Q: The target is UPF0235 protein M673_02905 from Aureimonas: MLLSVRLTPRASSDRVDGIELSPDGWRIEARVRAVPEKGLANEALIRLLAEALGVPKSTLSLASGSKGREKRVRFAGDETSLGHALRAHPCFRPAGIA

The starting minibinder is: HSLSEEEKEELEKLMEEIKKEYDIKVDRFIVVLPMKPKSEEERKEKRRERKELSAEIEELYREYNEARERLEQ

Predicted complex (target, then binder):
């Protein structure tokens, strides 16, 4: 499964800002403190997503977008269980319909 | 001026109904998203279903928030 991530580097915090379900798949907005150089922001993104979704870091990898803000992150695991974790996240849009 | 108690109760019931439909649509979407099509016709039909679900989810979210905003007046 591929996750589409819009990443903001050099932020004041490491945080998932939004999760939404689109016709083409899951879309995530995230921010990290790490600088974009030398893959540091990408490494921070993988740690952030693993923590936020409750999955091992080894199940997540960068599939594309090493230089840009638009990233594709591959998940290797139970895709339906990941979908439920994404839906349960406080930033899932629309949030507040719980 | 402000909503009556009856109007508040009606709005709360509407929000509960919207929530039920929203949960059904999202759960369906989560189930269908990882499905892999076996043909070009199936790919197009699944893409259409995903677009319809996404639009319905967005509309239900909008309706819910409109009701909540009225309740908070």
């Amino acid at each position: 499964m591929l996750l589409s991530v819009r990443l903001t580097p050099r932020a004041s915090s490491d945080r998932v800002d939004g999760i939404e379900l689109s016709p083409d798949g899951w879309r995530i907005e995230a921010r990290v403190r790490a600088v974009p150089e030398k893959g540091l922001a990408n490494e921070a993104l993988i740690r952030l997503l693993a923590e936020a979704l409750g999955v091992p870091k080894s199940t997540l990898s960068l599939a594309s977008g090493s230089k840009g803000r638009e990233k594709r992150v591959r998940f290797a695991g139970d895709e339906t269980s990941l979908g439920h974790a994404l839906r349960a996240h406080p930033c899932f849009r629309p949030a507040g319909i719980a | 001026h402000s909503l009556s108690e009856e109007e508040k109760e009606e709005l709360e019931k509407l929000m509960e109904e919207i929530k039920k439909e929203y949960d059904i649509k999202v759960d369906r979407f989560i189930v269908v998203l990882p499905m892999k099509p076996k043909s070009e016709e199936e790919r197009k039909e699944k893409r259409r279903e995903r677009k319809e679900l996404s639009a319905e989810i967005e509309e239900l979210y909008r309706e819910y928030n409109e009701a909540r905003e009225r309740l908070e007046q």

A: Every structure and every effect on binding discussed here is a computational judgment of a modelled interface, not a measurement.

Q: The first candidate has glycine in place of the binder's Val26, which rests against the target's Arg87 from the first helix. How does it compare with the starting design?

A: It is predicted to bind worse, and the model cannot place it reliably on the target. Glycine offers no side chain for packing and tends to loosen helices, either of which could explain the loss. The starting design remains the baseline.

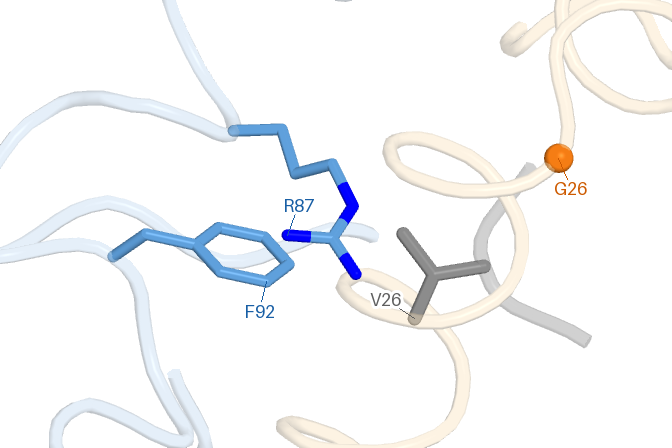
Glycine in place of Val26, laid onto the earlier pose near the target's Arg87 and Phe92, with the old side chain gray, the new residue orange and the target's residues blue. The close-ups each come from a single predicted structure, whose polar contacts are dashed; only those that persist from model to model count as bonds in the text.

Q: Take isoleucine in place of Tyr22, methionine in place of Asp27 and phenylalanine in place of Tyr61. On the target, Tyr22 touches Pro94 and Ile97 and hydrogen-bonds to Pro94's backbone, Asp27 forms a salt bridge with Arg87, and Tyr61 touches Pro94. Gain or loss?

A: Seemingly a loss, with no dependable binding mode predicted. The changes remove two hydroxyls and a negative charge, which may cost polar interactions, but none can be blamed individually. The baseline stands.

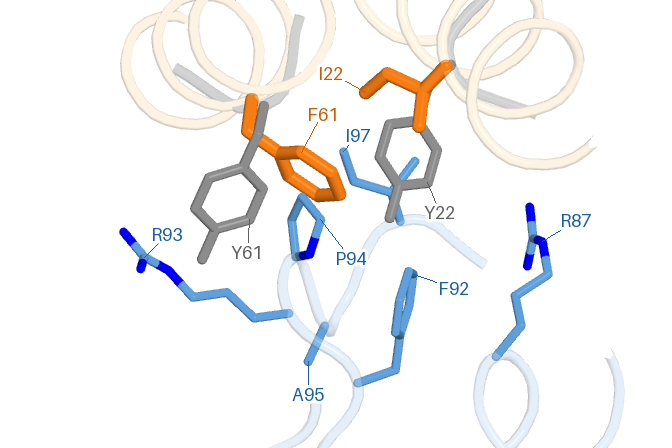
Phenylalanine in place of Tyr61 and isoleucine in place of Tyr22, laid onto the earlier pose near the target's Phe92, Pro94 and Ile97.

Q: The binder's Phe29 lies against the target's Leu21 and Ser22. Does tyrosine in place of Phe29 hurt binding?

A: Yes, predicted binding suffers, and the docking becomes uncertain. The added hydroxyl may lack room or a hydrogen-bonding partner against that stretch of the target. Phenylalanine stays.

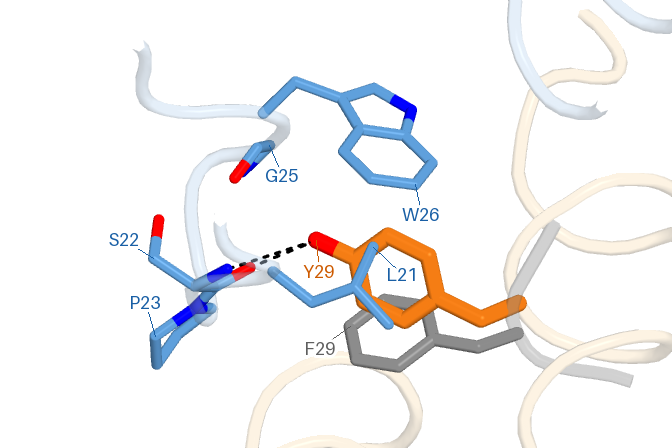
Tyrosine in place of Phe29, beside the target's Leu21, Ser22 and Trp26.

Q: On the second helix, Arg50 touches the target's Pro23 and hydrogen-bonds to its backbone. With methionine in place of Arg50, how does the binder compare with the baseline?

A: It is predicted to bind better and becomes the baseline. Met50 gives up the hydrogen bond but stays against Pro23. Elsewhere, the binder's Phe29, Leu33 and Ile57 gain contacts with the target's Gly25, Met1 and Leu21, respectively. A flexible, uncharged chain probably suits the proline ring and lets the helices settle closer.

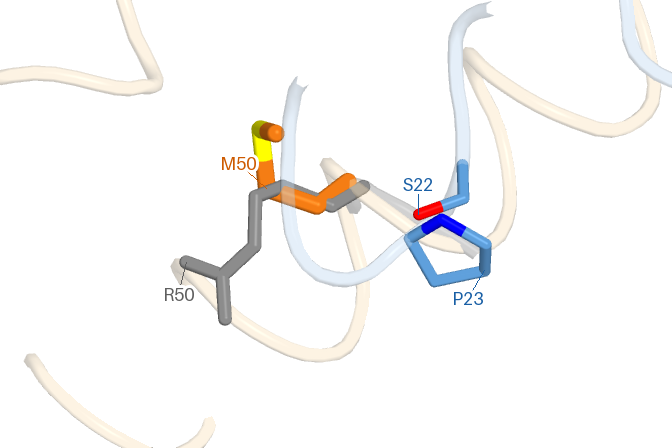
Methionine in place of Arg50, beside the target's Ser22 and Pro23.

Q: One turn along, Ser54 touches the target's Ser22 and Pro23. Is valine in place of Ser54 a gain or a loss?

A: A large predicted gain, and it is carried forward. Val54 touches the same two residues, while the binder's Tyr61 loses contact with the target's Arg93. The likely benefit is fit, with valine's two methyl groups covering this target loop better than a small, polar serine.

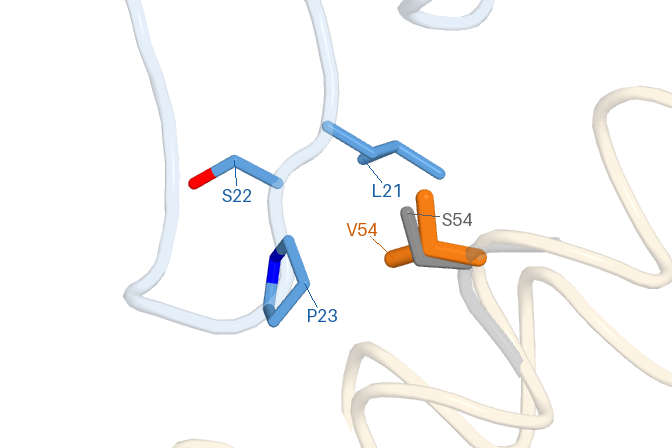
Valine in place of Ser54, beside the target's Leu21, Ser22 and Pro23.

Q: Would alanine in place of that Val54, against the same two target residues, hurt binding?

A: Yes, binding is expected to suffer. Ala54 still reaches both, and the binder's Phe29 picks up the target's Ser22, but a single methyl presumably fills too little space. Being nonpolar seems insufficient, so valine stays.

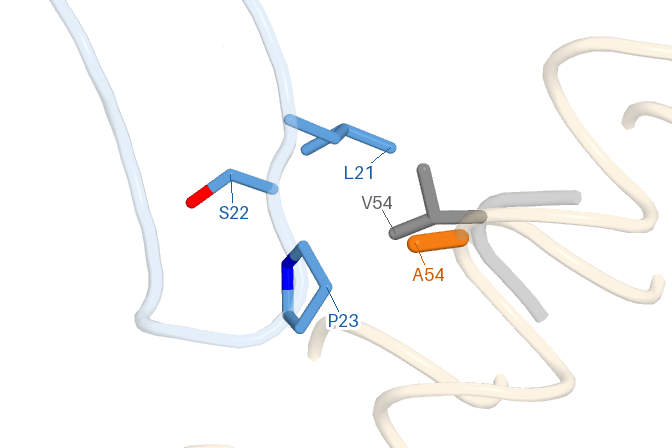
Alanine in place of Val54, beside the target's Leu21, Ser22 and Pro23.

Q: Ile18, on the first helix, has no lasting contact with the target. How does leucine in place of Ile18 compare?

A: It is predicted to bind comparably. Leucine also stays clear of the target, so exchanging these similar side chains probably leaves the interface alone. The baseline is unchanged.

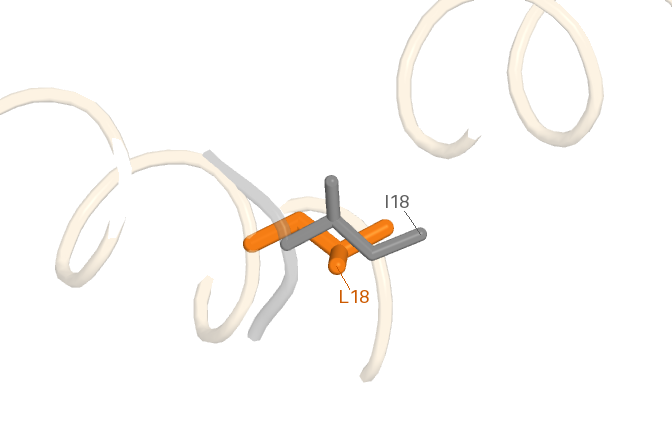
Leucine in place of Ile18, with no target residue near enough to be drawn.

Q: Pro34, toward the end of that helix, touches the target's Glu79. Is alanine in place of Pro34 a gain or a loss?

A: Seemingly neither; the prediction is a wash. Ala34 only grazes the target's Glu79 and Thr80, while the binder's Lys36 gains a salt bridge to Glu79. The two effects may offset each other. Proline stays in the baseline.

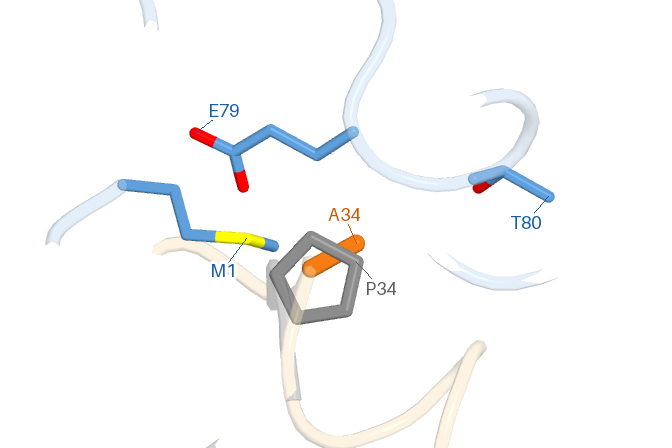
Alanine in place of Pro34, near the target's Met1, Glu79 and Thr80.

Q: In this baseline, the binder's Tyr22 leans on the target's Pro94. Does glutamate in place of Tyr22 hurt?

A: No, it is essentially neutral in the model and is not adopted. Glu22 still touches Pro94, suggesting that this contact needs no aromatic ring.

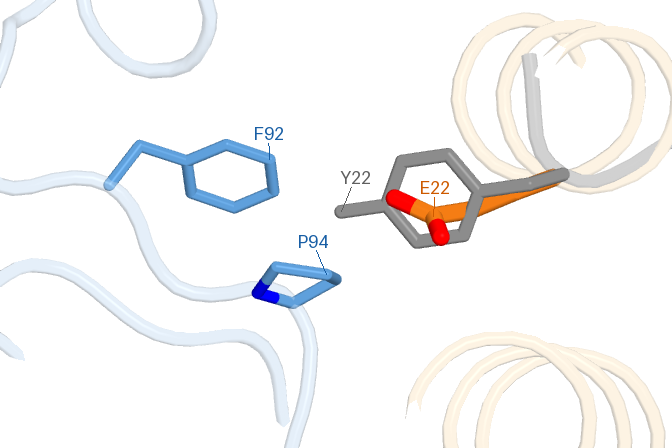
Glutamate in place of Tyr22, near the target's Phe92 and Pro94.

Q: How does the binder fare with threonine in place of Asp27, the salt-bridge partner of the target's Arg87?

A: Predicted binding is comparable. Thr27 hydrogen-bonds to Arg87 instead, so a neutral polar partner apparently serves about as well as a charged one. The baseline keeps aspartate.

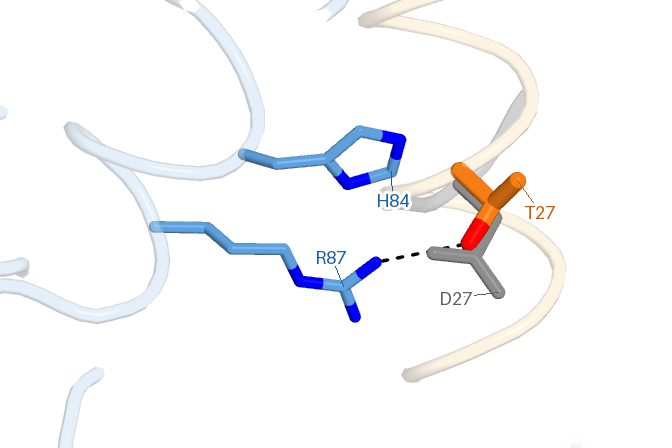
Threonine in place of Asp27, near the target's His84 and Arg87.

Q: Consider serine in place of Glu6, alanine in place of Lys51 and lysine in place of Val54. Glu6 has no steady contact with the target, Lys51 touches its Pro23, and Val54 its Ser22 and Pro23. Gain or loss?

A: A large predicted loss, with no trustworthy placement on the target. A long, charged lysine where valine fitted is a plausible cause, though the changes came together and cannot be separated. None is kept.

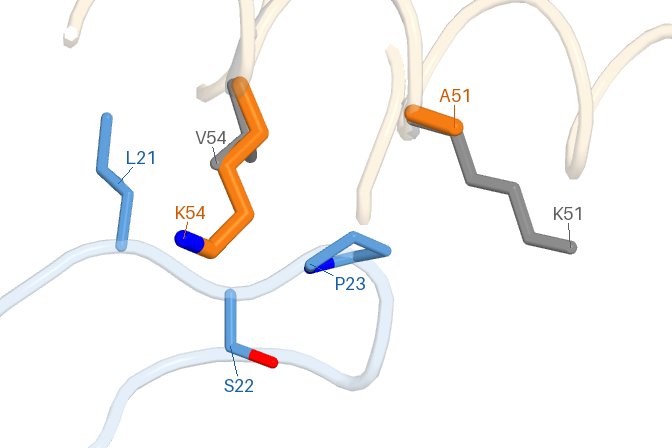
Lysine in place of Val54 and alanine in place of Lys51, near the target's Leu21, Ser22 and Pro23.

Q: Does tyrosine in place of Pro34, which sits against the target's Glu79, hurt binding?

A: Yes, predicted binding suffers badly, and the model finds no convincing arrangement for the pair. Since alanine is tolerated here, the trouble is probably the ring's bulk rather than the missing proline. The baseline holds.

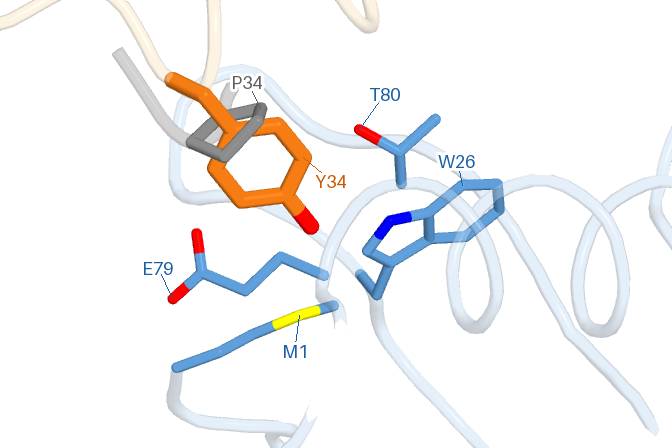
Tyrosine in place of Pro34, near the target's Met1, Trp26, Glu79 and Thr80.

Q: Lys51 rests on the target's Pro23. How does arginine in place of Lys51 compare with the baseline?

A: It is expected to bind about equally well. Arg51 keeps that contact, and both long, positive side chains can presumably lay their carbon stems against the proline. Lysine is retained.

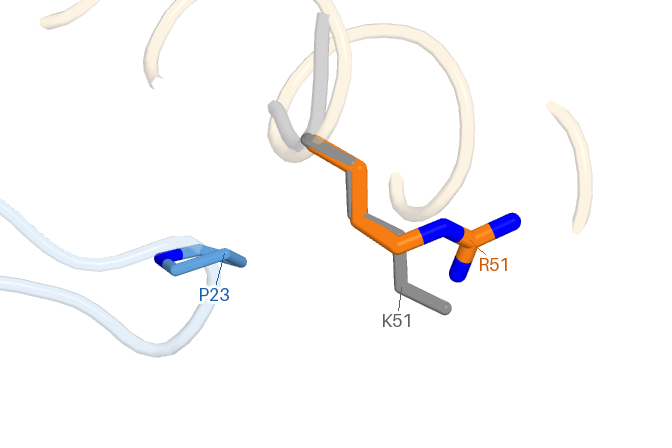
Arginine in place of Lys51, beside the target's Pro23.

Q: The binder's Leu33 touches the target's Met1 and Gly25. Is phenylalanine in place of Leu33 a gain or a loss?

A: Seemingly a loss, by prediction. Phe33 keeps both contacts and adds the target's Trp26, and the binder's Tyr22 hydrogen-bonds to the backbone of the target's Pro94. Those additions don't explain the decline, though the rigid ring may fit less comfortably. Leucine stays.

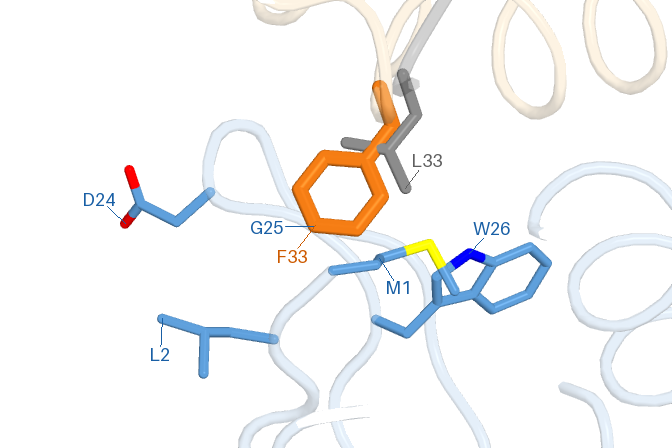
Phenylalanine in place of Leu33, near the target's Met1, Gly25 and Trp26.

Q: Would tryptophan in place of Tyr22, against the target's Pro94, hurt binding?

A: No, the predicted effect is essentially neutral, and tyrosine stays. Trp22 reaches the target's Phe92 as well as Pro94, without evident benefit. With glutamate also tolerated, this position appears undemanding.

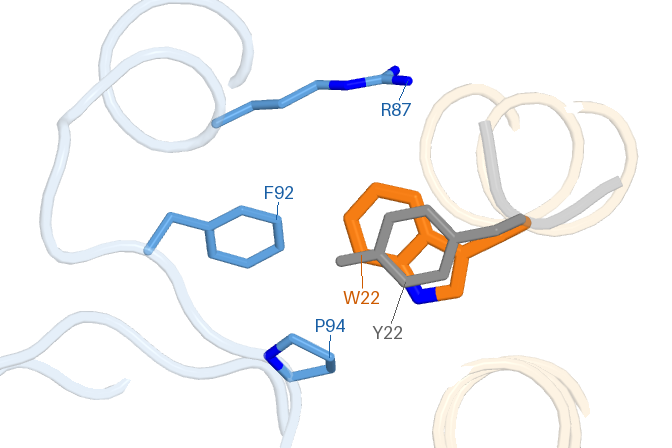
Tryptophan in place of Tyr22, near the target's Arg87, Phe92 and Pro94.

Q: With phenylalanine in place of Met50, which lies on the target's Pro23, how does the binder compare?

A: It is predicted to bind far worse, so methionine remains. Phe50 still touches Pro23, and the contacts alone don't account for the drop. Perhaps a broad, stiff ring cannot mould itself to the loop as methionine can.

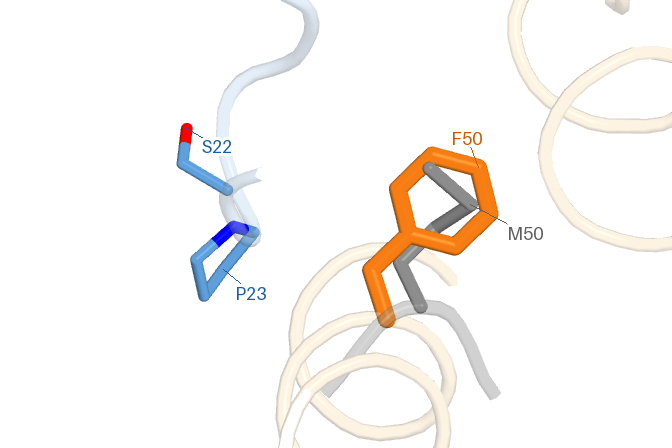
Phenylalanine in place of Met50, beside the target's Ser22 and Pro23.

Q: Take alanine in place of Pro34, valine in place of Lys51 and glutamate in place of Tyr61. The old residues touch the target's Glu79, Pro23 and Pro94, respectively. Gain or loss?

A: Seemingly a gain in predicted binding, and all three enter the baseline. Ala34 brushes the target's Glu79 and Thr80, Val51 holds its Pro23, and Glu61 holds its Pro94. The binder's Lys36 forms a salt bridge with Glu79, and its Arg47 now touches Pro23 and hydrogen-bonds to that residue's backbone. Alanine alone was neutral despite the same salt bridge, so the benefit probably involves the other changes, though neither is isolated.

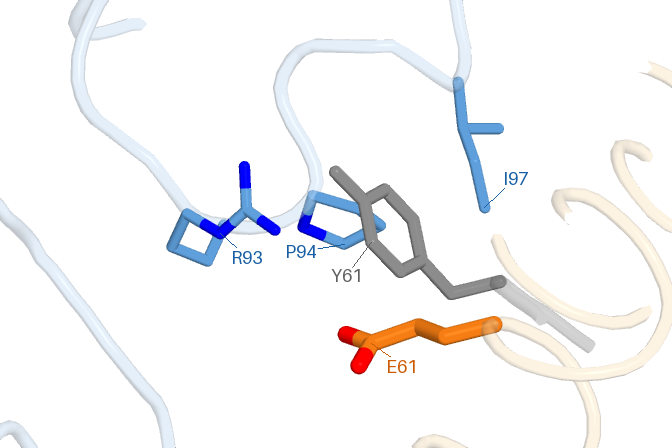
Glutamate in place of Tyr61, near the target's Arg93, Pro94 and Ile97.

Q: The binder's Ile30 nestles among the target's Trp26, Thr80, Gly83, His84 and Arg87. Does valine in place of Ile30 hurt?

A: Yes, binding is predicted to weaken. Val30 keeps only Thr80 and Gly83, although the binder's Val26 gains the target's Phe92. Being one carbon shorter likely leaves this hollow underfilled, so isoleucine stays.

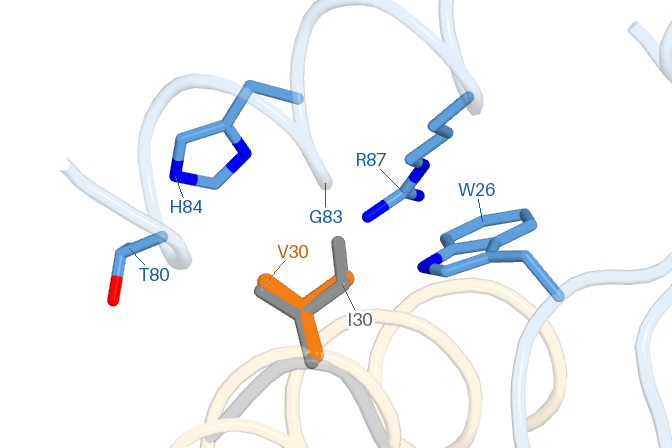
Valine in place of Ile30, among the target's Trp26, Thr80, Gly83, His84 and Arg87.

Q: Which design is best overall?

A: The one that adds Ala34, Met50, Val51, Val54 and Glu61 to the starting binder. It is predicted to bind far better than the start, through a confidently modelled interface.

Its sequence is: HSLSEEEKEELEKLMEEIKKEYDIKVDRFIVVLAMKPKSEEERKEKRREMVELVAEIEELEREYNEARERLEQ

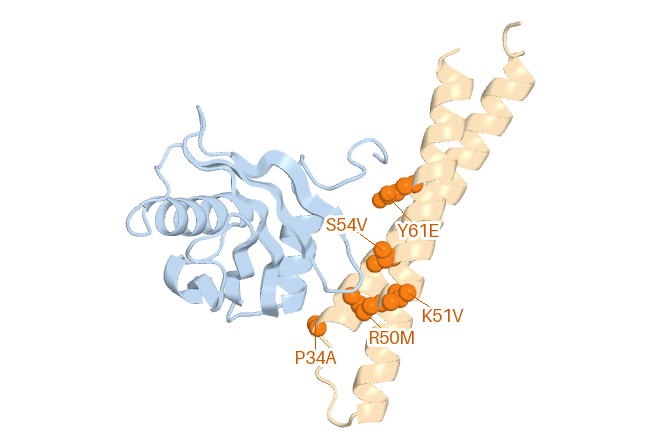
The whole final complex, with the target pale blue, the binder pale orange and the side chains that differ from the start as orange spheres.

Q: What does this target want from a binder?

A: The predictions favor nonpolar side chains of closely matched size. Around the target's Ser22 and Pro23, the binder's second helix does best with flexible methionine at 50 and compact valine at 54, with Val51 and Arg47 alongside. On the first helix, the predictions favor Ile30 between the target's Trp26 and the helix bearing Gly83, Phe29 against its Leu21, Leu33 against its Met1 and Gly25, and Val26 against its Arg87.

The binder's Asp23 and Asp27 pair with that arginine, though threonine also serves at 27. Its Lys36 and Arg47 form salt bridges with the target's Glu79 and Asp24. Binder position 22 accepts quite varied side chains, and 34 suits proline or alanine.

The predictions argue against aromatic rings at binder positions 33, 34 and 50, an added hydroxyl at 29, and smaller residues at 26, 30 and 54. Extra contacts alone do not promise better predicted binding; how well each side chain fits appears to matter more.